The binder covered a patch of beta strands and adjoining loops on the leucine-responsive regulatory protein from Pseudomonadota, a surface that mixed hydrophobic side chains with polar and acidic ones. The binder itself was a 70-residue miniprotein that laid two helices across this patch. All structures and binding effects described here were predicted by computation, and none was measured in a laboratory.

Target sequence: MMSIDEVDRKLLARLKIDGRASVTTLSGVLGLARGTVQSRLTRLIEARVIKRFTVELNAPEAHDLVCAVMMIEVRGNTANSVQKALQRMPEITSLHRTCGVWDLVVEIETTNLVEFDGILARIRELPGVSNSETCPLLRQIG

Starting binder sequence: SPEEESYEEMIRKFERPIAEDEESLRRETSPAEREKIRESIRVFRALLRRARRYLAAARARRLAREAASQ

Predicted structure:
């Protein structure tokens, strides 16, 4: 298992703020030699710690996104396996363990309603999922 | 409006698990289980705060549109 250290964490945290930050900028902000920054970035990309670079859109400019919160009930001995399967789905942007009737809460983002329906079906078909409730988020107007 | 009604429904859906968790917490004596219940409450409360902000923003947009139409 690849471990990431404090330098890696600071590098990743800065890239979350500014994914187009140059090696020179990162070097200056973090107080590291440019060669160190470059080798750390290469290692993080090659090890798939950084999966991809992408853009985050404001809600008004992300009007094509379909977003929802989904509450999930699982059979008592399957929560870990369901959680692991959910963690592999890139459409799931957050996942939390909960209590009571619901065991897991996820946030979902997709690019269209067809993909959204597909993701809901995939989640409901996971072994161990016994019930779910989805709260779609309406697009903001304006 | 439909947007406001959707957020109001979402708020109710998040409030129910919180109430159930608070009731469970009153009865639970295991420190580990109590911490799991507290974490669950924190998750739903964060969602609830966000839903309430969305509702407030939606109400403000509606009122501004109504004012501009007069």
């Amino acid at each position: 298992m690849m471990s990431i250290d404090e330098v890696d964490r600071k590098l990743l945290a800065r890239l979350k703020i500014d994914g187009r930050a140059s090696v020179t900028t990162l070097s200056g902000v973090l107080g590291l030699a440019r060669g160190t920054v470059q080798s750390r970035l290469t290692r993080l990309i090659e090890a798939r710690v950084i999966k991809r670079f992408t853009v985050e859109l404001n809600a008004p400019e992300a009007h094509d996104l379909v977003c929802a919160v989904m509450m999930i009930e699982v059979r008592g001995n399957t929560a870990n396996s369901v959680q692991k399967a959910l963690q592999r789905m890139p459409e799931i942007t957050s996942l939390h363990r909960t209590c009571g009737v619901w065991d897991l809460v996820v946030e979902i983002e997709t690019t269209n309603l067809v993909e959204f329906d597909g993701i809901l079906a995939r989640i409901r078909e996971l072994p161990g999922v016994s019930n779910s409730e989805t709260c779609p988020l309406l697009r903001q107007i304006g | 409006s439909p947007e406001e009604e959707s957020y109001e429904e979402m708020i109710r859906k998040f409030e129910r698990p919180i109430a159930e968790d608070e009731e469970s917490l009153r009865r639970e004596t295991s420190p580990a289980e109590r911490e799991k219940i507290r974490e669950s409450i924190r998750v739903f409360r964060a969602l609830l705060r966000r839903a309430r902000r969305y509702l407030a923003a939606a109400r403000a947009r509606r009122l501004a549109r109504e004012a501009a139409s007069q």

Every mutation was made in the binder, and each mutant was compared with the working design, the best one up to that point.

## Mutant 1: position 44

Methionine was put in place of Phe44, which sat in the second helix against the target's Met71, Thr98, Trp102 and Val105. The mutation was predicted to make binding much weaker. No reliable bound arrangement emerged, and phenylalanine stayed. A flexible chain probably could not fill this largely hydrophobic site as a flat ring did.

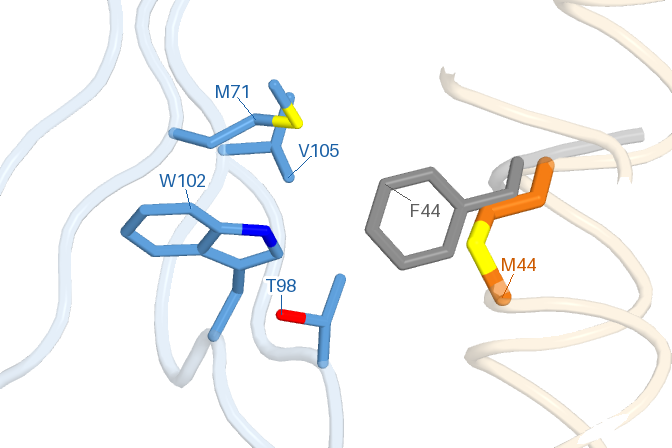
Methionine in place of Phe44, overlaid on the earlier pose, with the old side chain gray, the new one orange, and target residues Met71, Thr98, Trp102 and Val105 blue. Here and below, any dashes link polar atoms that lie close in one sampled model; the text counts only contacts that most of the models share.

## Mutant 2: position 43

One residue earlier, isoleucine went in place of Val43, which rested on the target's His96 and Thr98. This mutant was expected to keep about the affinity of the working design. Isoleucine touched the same partners, so its extra carbon apparently added little, and valine was retained.

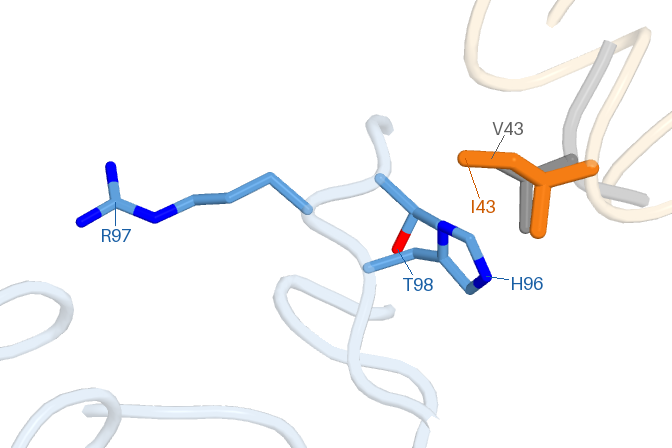
Isoleucine in place of Val43, beside target residues His96, Arg97 and Thr98.

## Mutant 3: position 40

Ser40, also in the second helix, lay against the target's Thr98 and Cys99 and hydrogen-bonded to the Cys99 backbone. Put simply, tryptophan in place of Ser40 made the modelled binder stick far less tightly. The mutant had no convincing pose and was dropped. Losing the serine's hydrogen bond was a likely cause, perhaps compounded by the bulky ring.

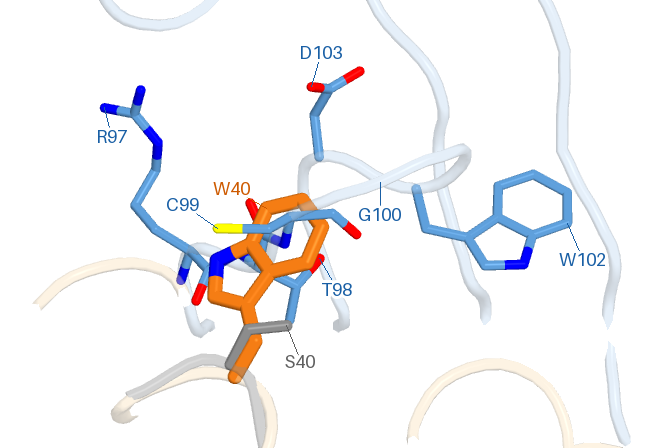
Tryptophan in place of Ser40, overlaid on the earlier pose near target residues Thr98, Cys99 and Trp102.

## Mutant 4: position 40

Methionine in place of Ser40 brought a slimmer, flexible side chain to the same Thr98 and Cys99 loop of the target. Computed binding became much weaker, again without a dependable complex. Methionine had no hydroxyl to offer the backbone, which may explain why flexibility did not help.

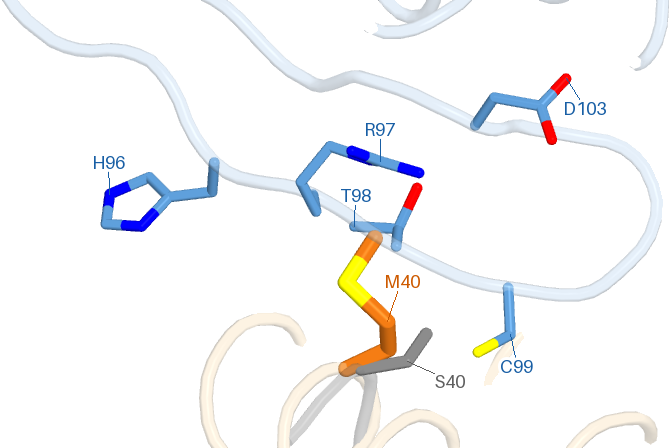
Methionine in place of Ser40, overlaid on the earlier pose near target residues Arg97, Thr98 and Cys99.

## Mutant 5: position 40

Glutamine in place of Ser40 set an amide where the serine had bonded to the target's Cys99. The mutant was predicted to lose much of its affinity, and its placement was uncertain. Glutamine can form hydrogen bonds, but its polar group probably reached too far from the helix to reproduce this one.

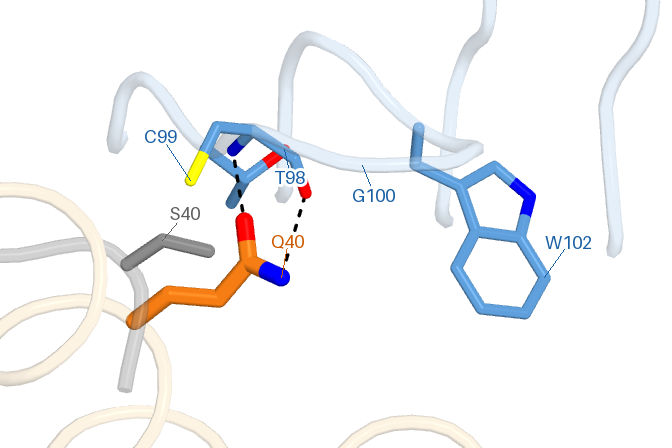
Glutamine in place of Ser40, with target residues Thr98, Cys99, Gly100 and Trp102.

## Mutant 6: position 14

In the first helix, tyrosine was put in place of Phe14, whose ring lay on the target's Val69 and Met71. In short, the binder was expected to hold on far less tightly. With no trustworthy pose, the mutation was discarded. The added hydroxyl may have crowded these nonpolar neighbours or been buried without a hydrogen-bond partner.

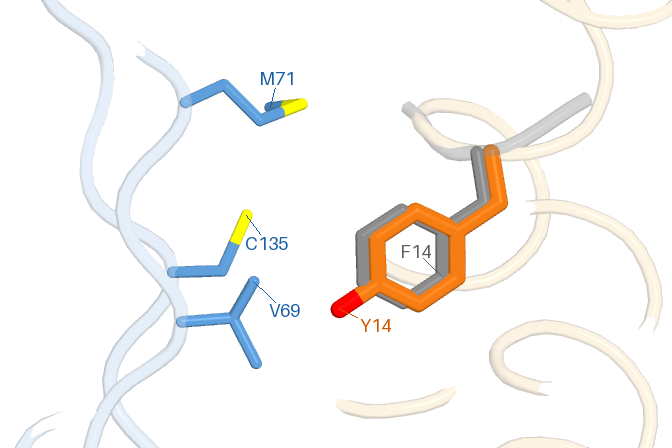
Tyrosine in place of Phe14, overlaid on the earlier pose by target residues Val69, Met71 and Cys135.

## Mutant 7: position 50

Arg50, in the second helix, formed a salt bridge with the target's Glu107. Glutamate in place of Arg50 made predicted binding much weaker. No credible complex was found, and arginine stayed. The reversal presumably removed the salt bridge and left like charges facing each other.

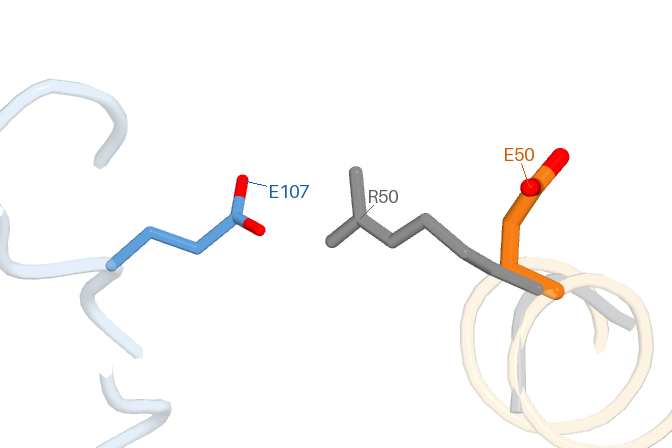
Glutamate in place of Arg50, overlaid on the earlier pose opposite the target's Glu107.

## Mutant 8: position 40

Alanine in place of Ser40 removed only the hydroxyl from the residue beside the target's Thr98 and Cys99. This mutant was computed to suffer a large loss of affinity, had no reliable pose and was set aside. Since alanine is smaller than serine, crowding could not account for every result here. The common thread was probably the loss of a short, well-placed hydrogen bond to Cys99.

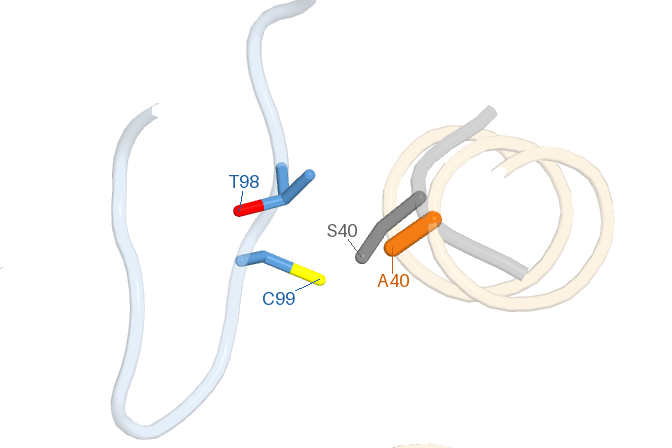
Alanine in place of Ser40, next to target residues Thr98 and Cys99.

## Mutant 9: position 61

Near the far end of the second helix, valine went in place of Arg61, which leaned on the target's Gln140. Put simply, the binder was predicted to stick more tightly, and this mutant became the working design. Valine made no lasting contact with the target. Elsewhere, the binder's Ser6 stopped packing against the target's Leu138, and its Lys13 against the target's Glu133. These losses did not explain the gain.

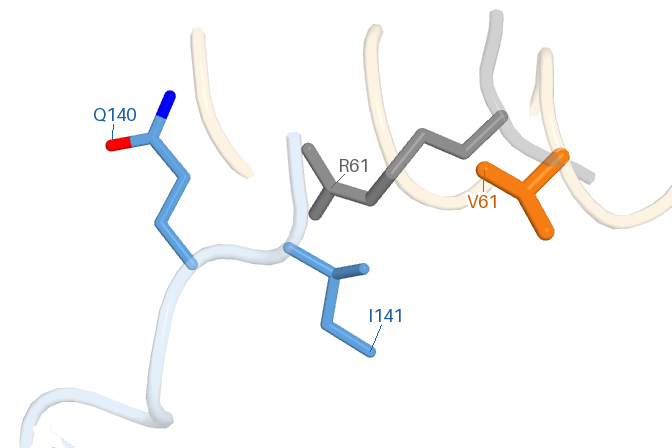
Valine in place of Arg61, near target residues Gln140 and Ile141.

## Mutant 10: position 10

With Val61 carried forward, glutamine was put in place of Met10, a first-helix residue nestled against the target's Cys135 and Leu137. The mutation made modelled binding much weaker and left no believable pose, so methionine stayed. Glutamine had similar length, but its polar amide probably matched these nonpolar partners less well than methionine's sulfur-containing tip.

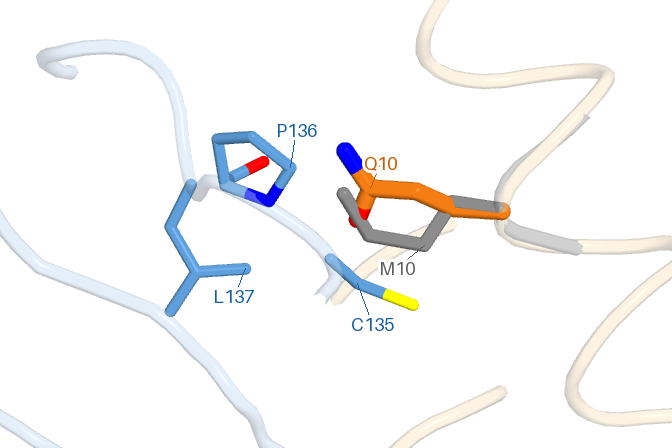
Glutamine in place of Met10, overlaid on the earlier pose by target residues Cys135, Pro136 and Leu137.

## Mutant 11: position 50

Histidine in place of Arg50 changed the salt-bridge partner of the target's Glu107. The mutant was expected to lose a great deal of affinity. It could not be placed with confidence and was dropped. Histidine is shorter and mostly uncharged at neutral pH, so this result and the glutamate one both suggested a need for a long, positive side chain.

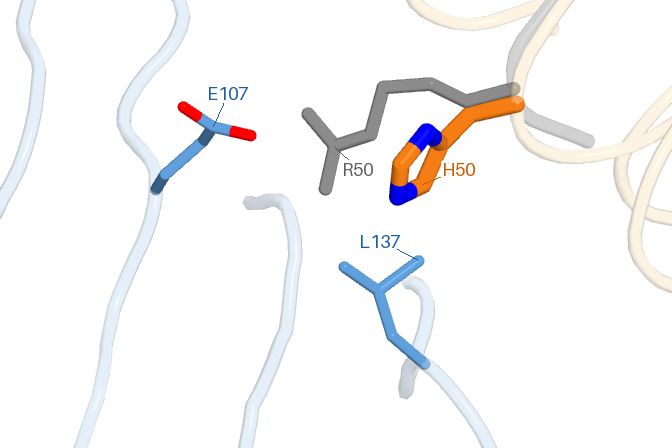
Histidine in place of Arg50, with target residues Glu107 and Leu137.

## Mutant 12: position 3

At the start of the first helix, glutamine went in place of Glu3, which lay against the target's Leu138. In short, the binder was predicted to stick much as before. Gln3 had no persistent partner on the target, suggesting that neither the old contact nor its charge mattered much. The mutation was not kept.

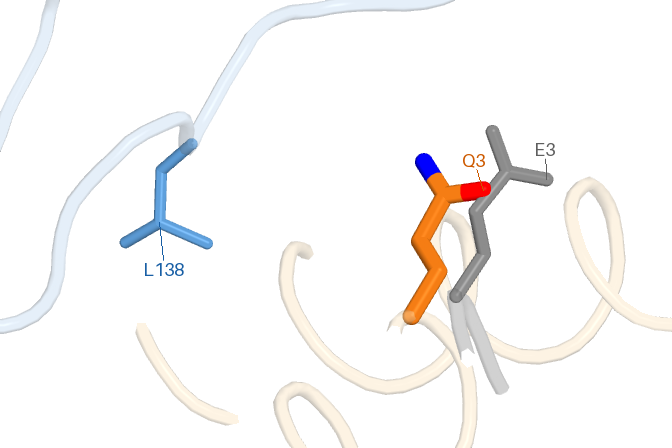
Glutamine in place of Glu3, near the target's Leu138.

## Mutant 13: position 44

Leucine in place of Phe44 offered a branched side chain to the site lined by the target's Met71, Thr98, Trp102 and Val105. Predicted binding was much weaker, with no dependable pose, and phenylalanine remained. Leucine and methionine are both hydrophobic, so the site probably needed the size and shape of the aromatic ring as well.

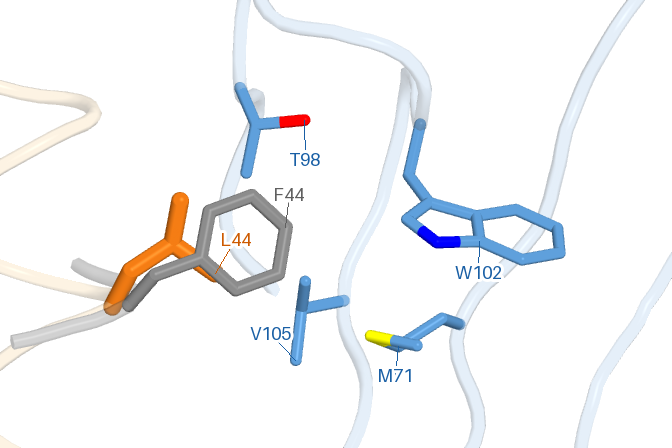
Leucine in place of Phe44, among target residues Met71, Thr98, Trp102 and Val105.

## Mutant 14: position 17

In the working design, Pro17 of the first helix rested on the target's Trp102. The mutant with glutamine in place of Pro17 was computed to lose much of its affinity. Its bound position was unresolved, and it went no further. Proline's ring packs well against aromatic faces and also constrains the backbone, and either role could have been the one lost.

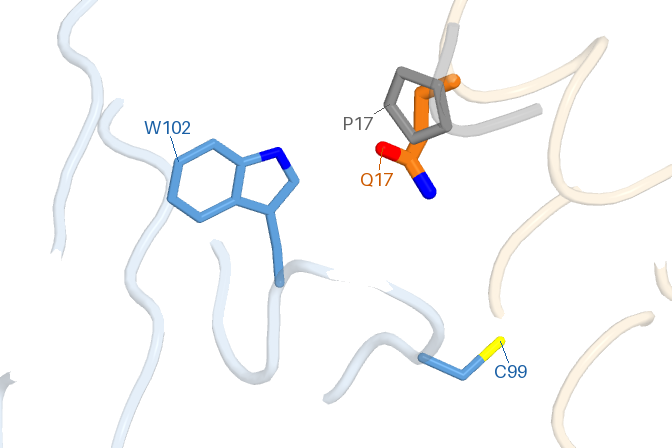
Glutamine in place of Pro17, with target residues Cys99 and Trp102.

## Mutant 15: position 10

Leucine was put in place of Met10, facing the target's Cys135 and Leu137. Put simply, the modelled binder stuck far less tightly. No convincing complex formed, and methionine was retained. Because leucine kept the nonpolar character and glutamine the unbranched shape, the position seemed to require both together.

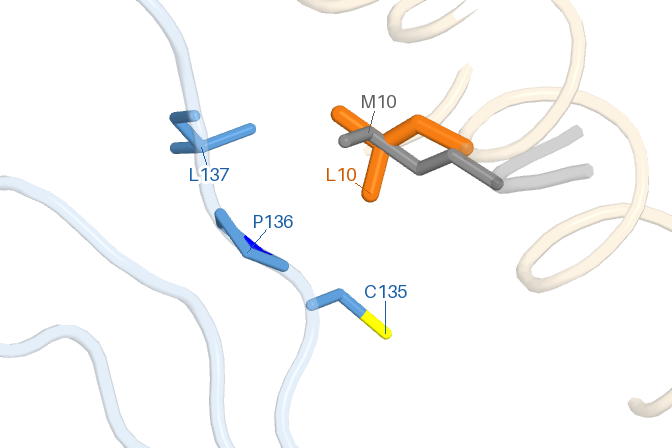
Leucine in place of Met10, against target residues Cys135, Pro136 and Leu137.

## Mutant 16: position 20

Glu20, in the first helix, only grazed the target's Val101. Glycine in place of Glu20 was predicted to make binding stronger, and it joined Val61 in the working design. Gly20 had no sustained contact with the target, so the contacts gave no explanation. Removing a charge near a nonpolar residue, or freeing the backbone, may have helped.

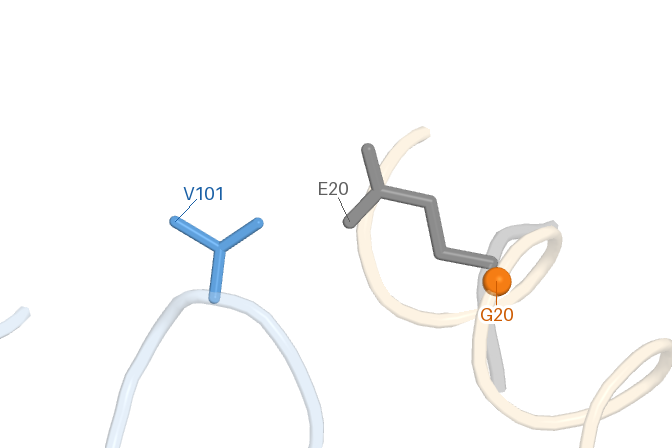
Glycine in place of Glu20, near the target's Val101.

## Mutant 17: position 7

Isoleucine went in place of Tyr7, a first-helix residue that had hydrogen-bonded to the backbone of the target's Leu138 at the outset but only brushed that residue in the working design. The mutant was expected to keep roughly the same affinity. Ile7 made no regular contact, which suggested that the tyrosine contributed little at this stage. Tyr7 was left in place.

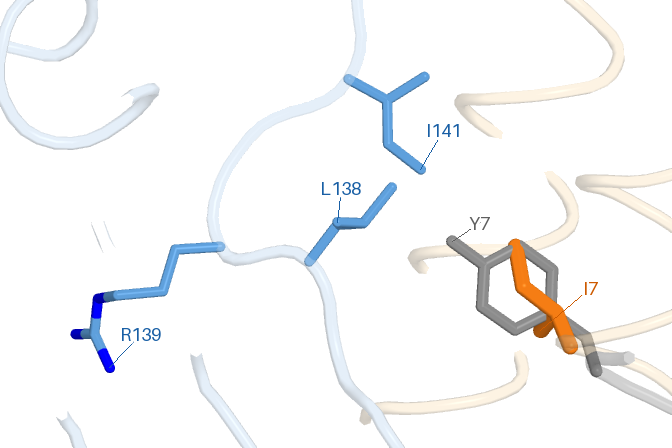
Isoleucine in place of Tyr7, near target residues Leu138, Arg139 and Ile141.

## Mutant 18: position 21

Asp21, in the first helix, made only glancing contact with the target's Cys99 and Gly100. In short, asparagine in place of Asp21 was predicted to make the binder stick more tightly, and the working design took it up. Asn21 packed against Cys99 and hydrogen-bonded to its backbone, while the binder's Lys13 regained a salt bridge with the target's Glu133. Unlike a charged aspartate, the neutral amide could donate a hydrogen bond and was less costly to bury, which probably suited the loop.

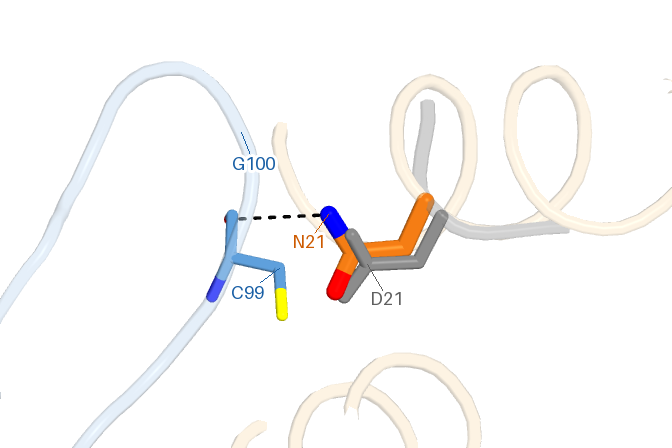
Asparagine in place of Asp21, beside target residues Cys99 and Gly100.

## Mutant 19: position 16

Tyrosine was put in place of Arg16, a first-helix residue in faint contact with the target's Glu133. The mutation made computed binding about the same and was not adopted. Tyr16 packed against the target's Val101, but the new contact apparently did little more than replace the old one.

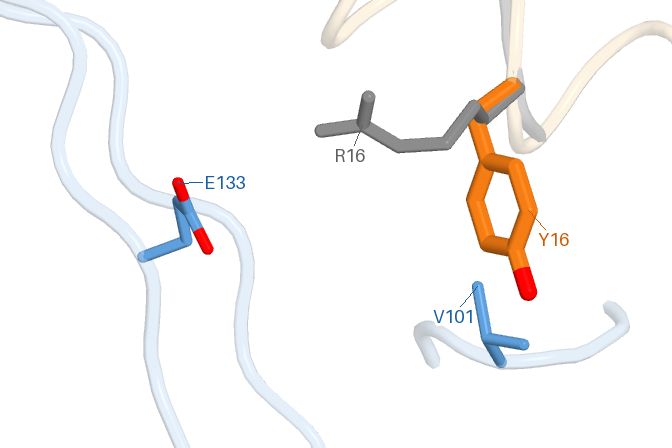
Tyrosine in place of Arg16, with target residues Val101 and Glu133.

## The final design and what the target favored

The best design overall was mutant 18, which carried glycine in place of Glu20, asparagine in place of Asp21 and valine in place of Arg61. It was predicted to bind far better than the starting design, and its interface was modelled with confidence.

Final binder sequence: SPEEESYEEMIRKFERPIAGNEESLRRETSPAEREKIRESIRVFRALLRRARRYLAAARAVRLAREAASQ

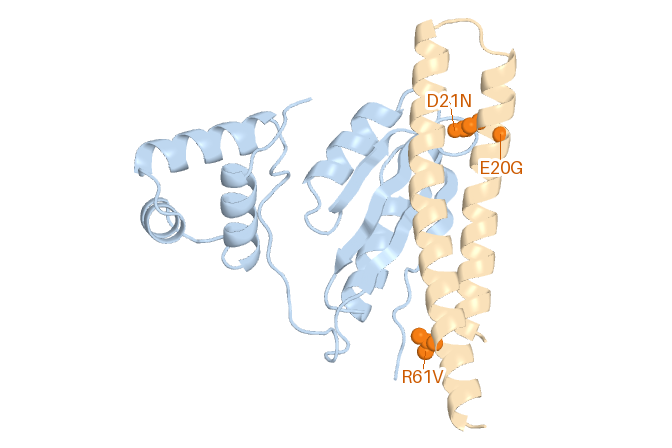
The whole final complex, with the target pale blue, the binder pale orange and the side chains that differ from the start as orange spheres.

The predictions favored a closely fitted hydrophobic centre. The binder's Phe44 filled the site around the target's Met71 and Trp102, and its Phe14 covered the target's Val69, Met71 and Cys135. Binder position 10 did best with unbranched, nonpolar methionine against the target's Cys135 and Leu137, and position 17 with proline against Trp102. The binder's Ile37, on the target's Cys99, and Leu47, on Val69, added packing but were never varied.

Around that centre, the predictions favored precisely placed polar groups: the binder's small Ser40 and neutral Asn21 bonded to the backbone of the target's Cys99, and its long, positive Arg50 paired with the target's Glu107. The binder's Lys13 likewise met the target's Glu133, though it was not tested. Binder positions 3, 7, 16 and 43 each tolerated the substitution tried, while positions 20 and 61 did better with small, uncharged residues that made no steady contact.

The changes to avoid, by these predictions, were giving up the ring at binder position 44, adding a hydroxyl at 14, introducing polarity or branching at 10, replacing Pro17 or Ser40, and removing the positive charge at 50. Even substitutions that looked conservative were predicted to be costly at the centre of this surface.